Scientist: The target is Mediator of RNA polymerase II transcription subunit 31, from Plasmodium.

Its sequence: MENKTTDEINEEENKKLLILHKNFKESSFENRLRFECELEFVQSLSNIEYIKYLYENKYFDDKKFLNYLKYLNYWRSKPYIFYIHFPICLYVLEILNDNKVHEYFRNSTSFNNFIYYLKLHWLYFSYQT

The starting minibinder: MNSKYRKDLNLTKKEADAELQKLKEQWGEVVKQIKEGSTPELDQERYELLSMIADVYIVYVFN

This is the structural model for those sequences.
Amino acid sequence: MENKTTDEINEEENKKLLILHKNFKESSFENRLRFECELEFVQSLSNIEYIKYLYENKYFDDKKFLNYLKYLNYWRSKPYIFYIHFPICLYVLEILNDNKVHEYFRNSTSFNNFIYYLKLHWLYFSYQT
Amino acid sequence: MNSKYRKDLNLTKKEADAELQKLKEQWGEVVKQIKEGSTPELDQERYELLSMIADVYIVYVFN
Repeated sequence: MENKTTDEINEEENKKLLILHKNFKESSFENRLRFECELEFVQSLSNIEYIKYLYENKYFDDKKFLNYLKYLNYWRSKPYIFYIHFPICLYVLEILNDNKVHEYFRNSTSFNNFIYYLKLHWLYFSYQT
Repeated sequence: MNSKYRKDLNLTKKEADAELQKLKEQWGEVVKQIKEGSTPELDQERYELLSMIADVYIVYVFN
């Protein structure tokens, strides 16, 4: 007798919600590719060096990129949040979606303070585990 | 200078689709290599590929 695991049930529900949520005209292969690339990108926001890379390359000055970050907010809700392995990335995503963040980051001291705070958060988390 | 890929984002949808598939294949290879042992060079390549993929997706999403 075969029983579905929690992971298998969540995958079936996620595939259903992903298809309905996206409303893109794409093959199921293309849809899965987009899902995987978006997940990898969202989780990469936990990496401080990648955030620096994005800042140095002026991604936070690009309106289309900021709208892409807004689109990615769906990873903060069920069931997509179940795929997130590094919860700090969702905190970073929330901060980067603040309407005033790009104005704030024009001051490099302000950006460096944000980076310093993230480093402290990572150190604190490590001591708790 | 550091934004070289972003200057080249005048792709048609067909060109963007082809470019996305190439970048995904490169990204998949880098991810495989990282699983065997991460290096700073591999991490940097992963970040660049993620950003290039995001640039192509921006064309599809906000086109």

Every structure here, and every verdict on binding, is computed rather than measured.

Binder Trp27, in helix 1, rests against target Glu40. Is the binder predicted to be worse after W27Y?

Colleague: Yes, it is predicted to bind worse, so the parent sequence stands. The mutant has no reliable placement on the target. Perhaps this interface needs the larger ring's surface.

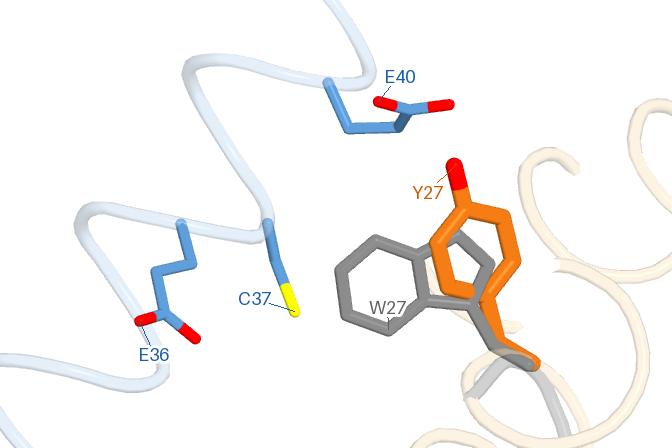
W27Y overlaid on the parent's pose, with the old side chain gray, the new one orange, and target Glu36, Cys37 and Glu40 blue. Only one of the repeated predictions is pictured each time, with dashes for its possible hydrogen bonds; the text goes by what most predictions agree on, which may be fewer bonds.

Scientist: Binder Ile53, in helix 2, touches target Cys37. Would an I53V mutant lose grip?

Colleague: Yes, its predicted grip loosens, and its position becomes uncertain. Valine is one carbon smaller and may leave a gap beside Cys37.

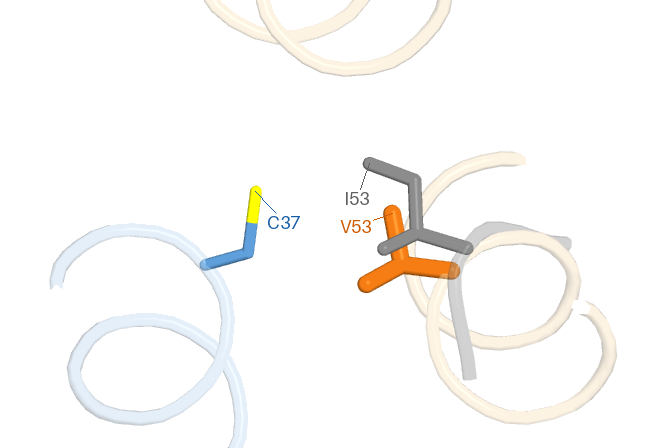
I53V beside target Cys37.

Scientist: Binder Phe62, late in helix 2, lies against target Asn67 and Tyr68. Would you expect F62Y to destabilise the complex?

Colleague: Yes, it is likely destabilised, and no dependable pose emerges. The added hydroxyl may be costly to take out of water.

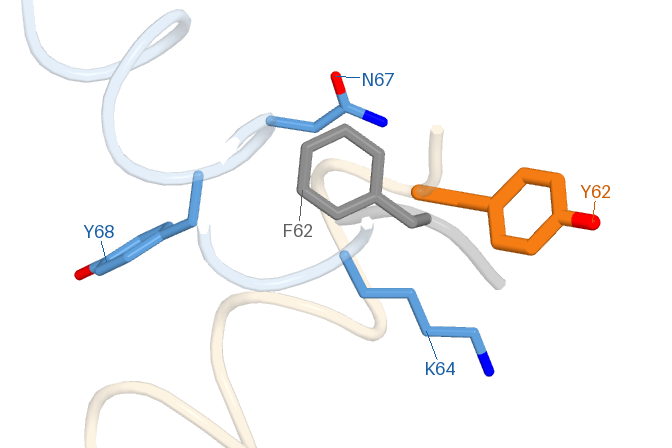
F62Y with target Lys64, Asn67 and Tyr68.

Scientist: Binder Leu20, in helix 1, meets target Leu33. Tell me what L20E does to affinity.

Colleague: It lowers predicted affinity and leaves the binding mode unresolved. A carboxylate is probably a poor partner for the target's greasy leucine.

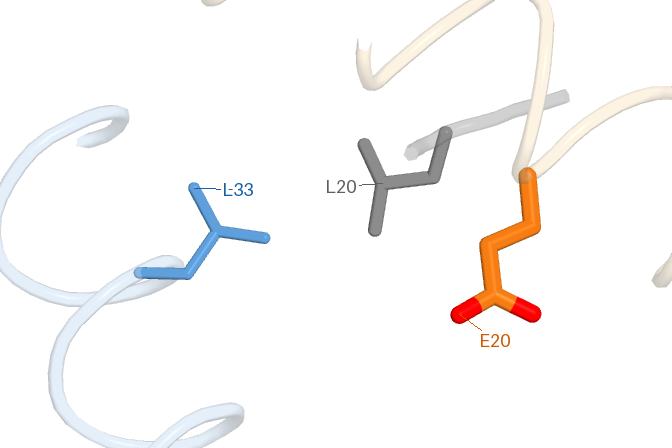
L20E overlaid on the parent's pose, beside target Leu33.

Scientist: Binder Asp55, in helix 2, touches and hydrogen-bonds to target Tyr59. Is binding worse after D55E?

Colleague: Yes, it is predicted to be worse, with no trustworthy pose. The charge is unchanged, so the extra length may be the trouble. The starting design is still the parent sequence.

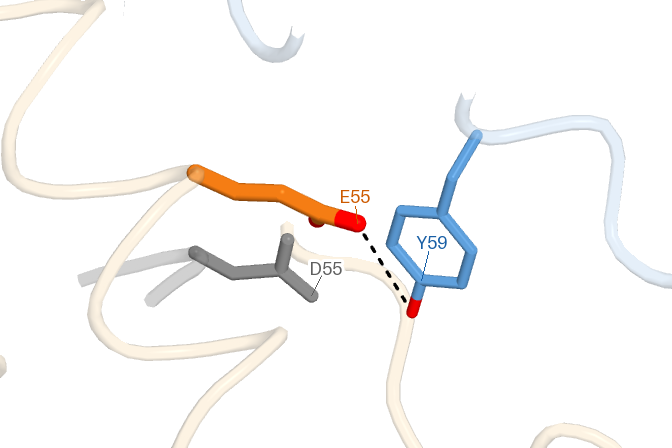
D55E beside target Tyr59.

Scientist: Binder Asp17, in helix 1, sits near target Glu30, which is also negative. Would a D17I mutant lose grip?

Colleague: No, its predicted grip tightens greatly, and it becomes the parent sequence. Ile17 nestles against target Glu30 and Leu33, plausibly replacing repulsion with nonpolar contact. Elsewhere, binder Arg6 hydrogen-bonds to the backbone of target Lys58, binder Lys24 forms a salt bridge with target Glu40, and binder Leu50 reaches target Ser44, though binder Ile58 leaves target Lys64.

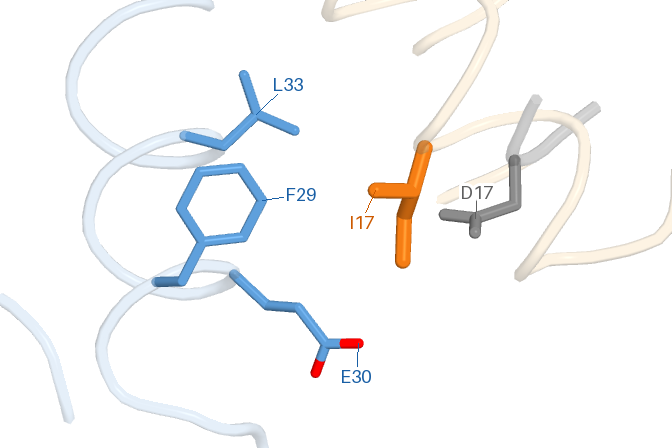
D17I with target Phe29, Glu30 and Leu33.

Scientist: Binder Ser51, in helix 2, hydrogen-bonds to target Tyr50 and touches Tyr59. Would you expect S51Y to destabilise the complex?

Colleague: Yes, severely, according to the prediction, which finds no convincing pose. A bulky ring probably cannot fit where serine sits among the target's tyrosines.

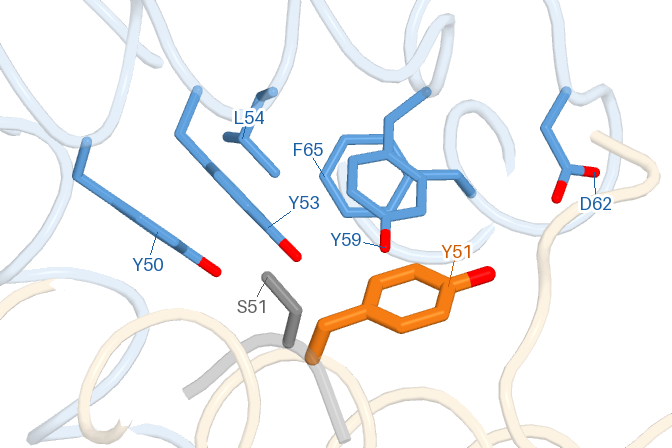
S51Y with target residues including Tyr50, Tyr53 and Tyr59.

Scientist: Binder Tyr60, in helix 2, only grazes target Glu26, Glu30 and Arg34. What does Y60N do to affinity?

Colleague: It sharply lowers predicted affinity, and the binder cannot be placed reliably. Such light contacts don't explain so large a loss, though asparagine's poor fit to helices might contribute.

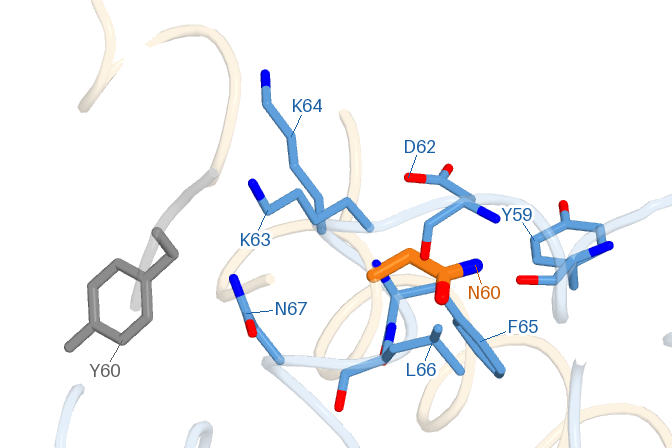
Y60N overlaid on the parent's pose, with target residues including Tyr59, Asp62 and Phe65.

Scientist: In the parent sequence carrying D17I, binder Trp27 still rests on target Glu40. Is this binder worse after W27Y?

Colleague: No, here it is predicted to bind better, and the mutation is kept. Tyr27 stays against Glu40 and adds a hydrogen bond to it, while binder Lys24 loses its salt bridge there. The same mutation hurt earlier, so the hydroxyl may pay off only once Ile17 steadies helix 1.

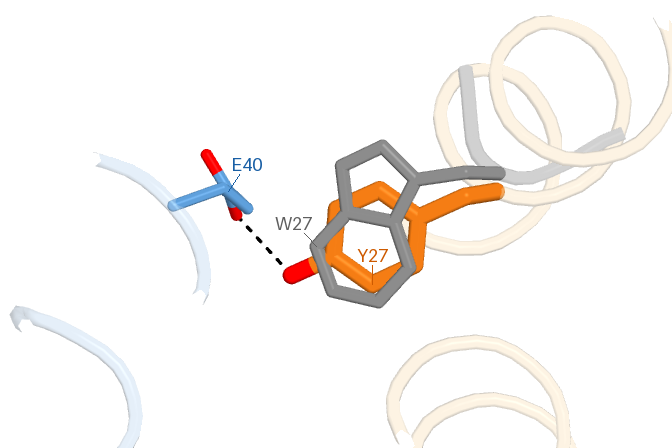
W27Y beside target Glu40.

Scientist: Binder Tyr5, in a loop, makes no lasting contact with the target. Would a Y5F mutant lose grip?

Colleague: No, its predicted grip stays about the same, and the parent sequence keeps tyrosine. Phe5 finds no steady partner either, so the hydroxyl probably matters little.

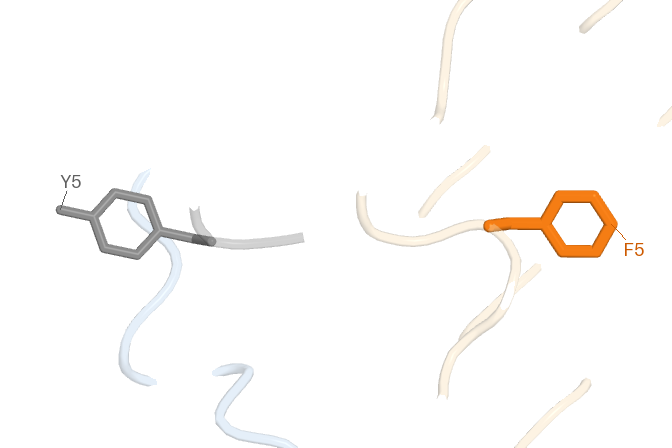
Y5F with the parent overlaid on the mutant's pose and no target residue near enough to draw.

Scientist: Binder Tyr47, in helix 2, lies against target Glu49, Tyr50 and Tyr53. Would you expect Y47V to destabilise the complex?

Colleague: Yes, it is likely destabilised. Val47 keeps both tyrosines but misses Glu49, suggesting that the ring's reach matters. Binder Ser51 gains contact with target Tyr53, while binder Phe62 loses target Asn67.

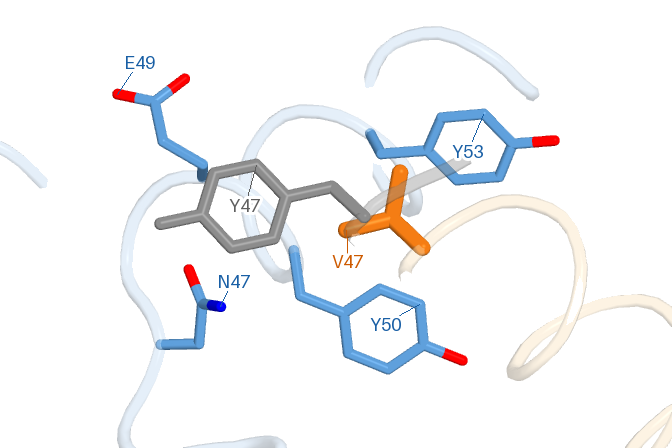
Y47V with target Asn47, Glu49, Tyr50 and Tyr53.

Scientist: Binder Tyr60 now hydrogen-bonds to target Glu30. Tell me what Y60H does to affinity.

Colleague: It lowers computed affinity. His60 holds no steady contact, and binder Phe62 loses target Asn67, although binder Ile58 regains target Lys64. Histidine, like asparagine, may be too short to reach the target's glutamates.

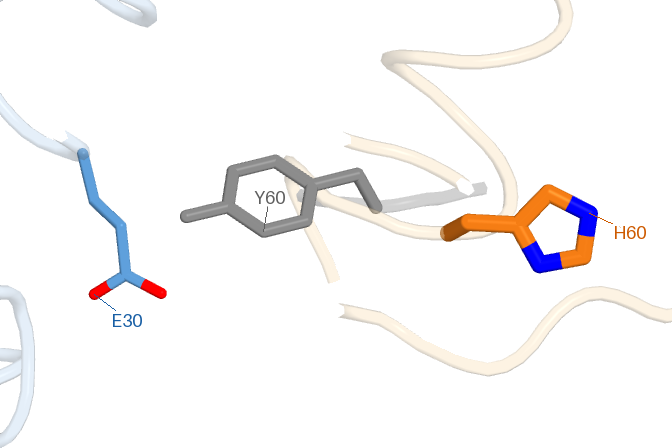
Y60H with target Glu30.

Scientist: Binder Asp55 still touches and hydrogen-bonds to target Tyr59. Is the binder worse than the parent sequence after D55F?

Colleague: Yes, it is predicted to bind far worse. Phe55 touches target Tyr59, Asp62 and Phe65 but gives up the hydrogen bond. Binder Gln44 picks up target Tyr53, and binder Phe62 loses target Asn67. With glutamate also doing poorly, this site may prefer a short polar side chain.

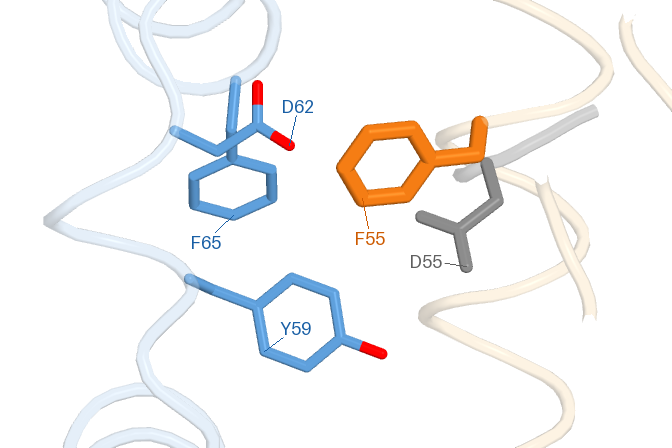
D55F with target Tyr59, Asp62 and Phe65.

Scientist: Binder Tyr57, in helix 2, sits among target Arg34, Cys37, Glu38 and Tyr68, hydrogen-bonding to Glu38. Would a Y57R mutant lose grip?

Colleague: Yes, its predicted grip loosens drastically, with no credible pose. Partly burying a positive charge beside target Arg34 may cost more than Glu38 could repay.

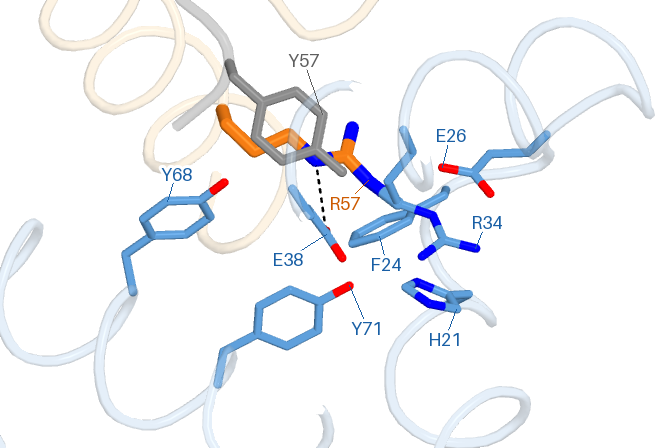
Y57R with target residues including Arg34, Glu38 and Tyr68.

Scientist: Starting from that same tyrosine and its contacts, would you expect Y57L to destabilise the complex?

Colleague: No, it is likely stabilised, and this mutant becomes the parent sequence. Leu57 keeps those neighbours without the hydrogen bond, so compact nonpolar filling seems to matter more. Binder Lys24 gains contact with target Glu36 and Cys37, and binder Leu50 with target Glu40. Binder Asp55 lets go of target Tyr59, so that bond alone probably doesn't explain the losses at position 55.

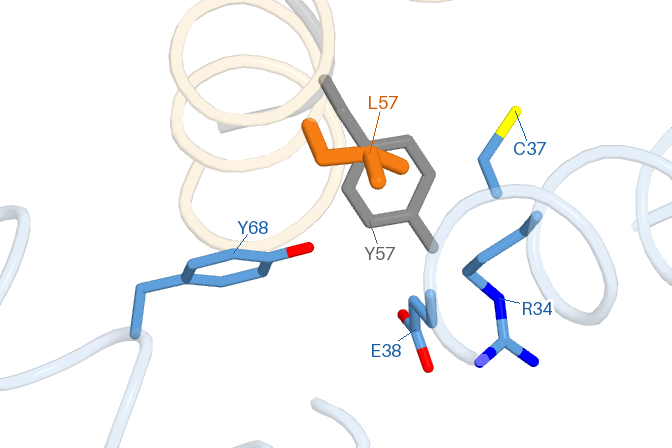
Y57L with target Arg34, Cys37, Glu38 and Tyr68.

Scientist: Binder Lys24, in helix 1, runs along target Leu33, Glu36 and Cys37, forming a salt bridge with Glu36. What does K24Y do to affinity?

Colleague: It lowers predicted affinity a great deal. The binder adopts a different pose, with Tyr24 touching target Arg34 and Glu38 and hydrogen-bonding to the latter. Lysine's flexible stem and charged tip probably help hold the parent's arrangement.

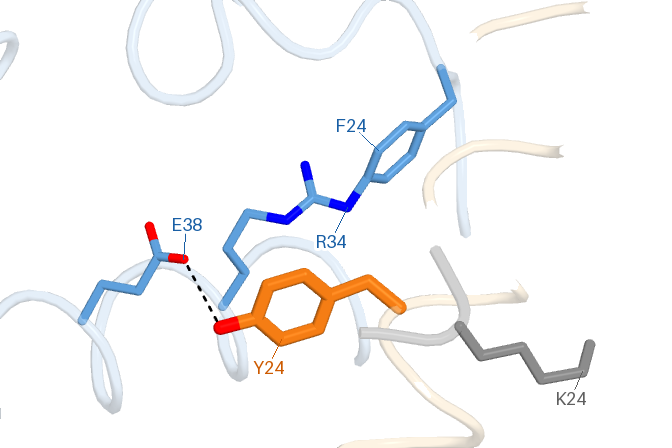
K24Y with the parent overlaid on the mutant's pose, showing target Phe24, Arg34 and Glu38.

Scientist: Binder Ala54, in helix 2, touches target Phe41 and Tyr68. Is the binder worse after A54Q?

Colleague: No, it is predicted to bind about the same, so alanine stays. Gln54 keeps both contacts and hydrogen-bonds to Tyr68. Binder Arg46 gains a salt bridge with target Glu40, and binder Leu50 trades target Ser44 for Phe41. The cost of confining a flexible polar side chain may cancel the gains.

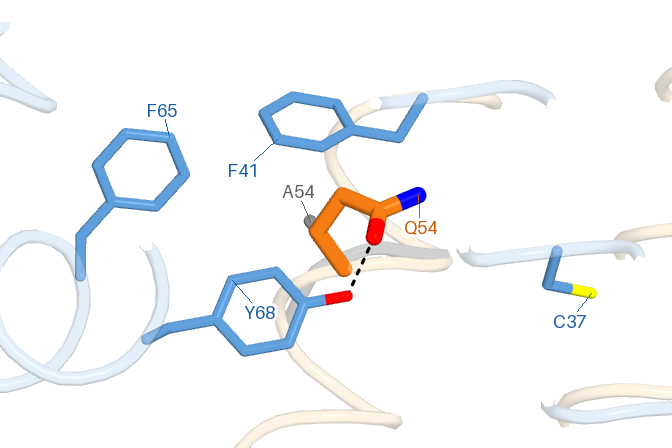
A54Q with target Cys37, Phe41, Phe65 and Tyr68.

Scientist: Which design ranks best overall?

Colleague: The D17I+W27Y+Y57L mutant, which has a confidently modelled interface and is predicted to bind far better than the start.

Its sequence: MNSKYRKDLNLTKKEAIAELQKLKEQYGEVVKQIKEGSTPELDQERYELLSMIADVLIVYVFN

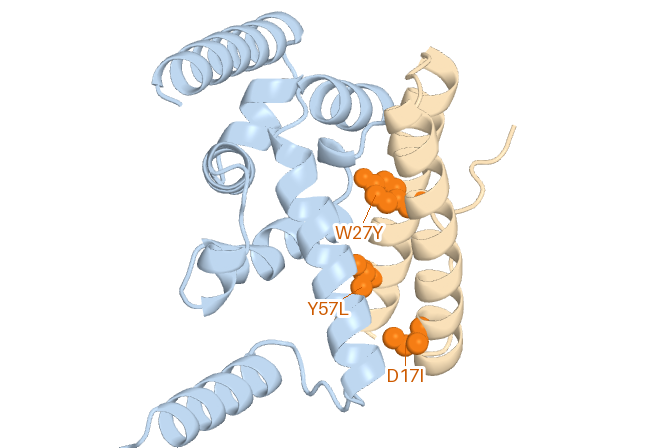
The final complex, with the target pale blue, the binder pale orange, and the side chains changed by D17I+W27Y+Y57L as orange spheres.

Scientist: What does this target want from a binder?

Colleague: On binder helix 1, the predictions favor nonpolar Ile17 and Leu20 against target Leu33, and Lys24 paired with target Glu36. With Ile17 present, they also favor binder Tyr27 hydrogen-bonding to target Glu40.

On helix 2, they favor binder Tyr47's broad ring and small Ser51 by target Tyr50, and aliphatic binder Ile53 and Leu57 around target Cys37. Binder Asp55 is best left short, binder Tyr60 has the length to reach target Glu26 or Glu30, and binder Phe62 offers a plain ring to target Asn67 and Tyr68. Binder positions 5 and 54 tolerate the substitutions tried.

The predictions argue against acids at binder positions 17 and 20, arginine at 57, aromatic rings at 24, 51 and 55, a hydroxyl on the ring at 62, and smaller side chains at 47, 53 and 60.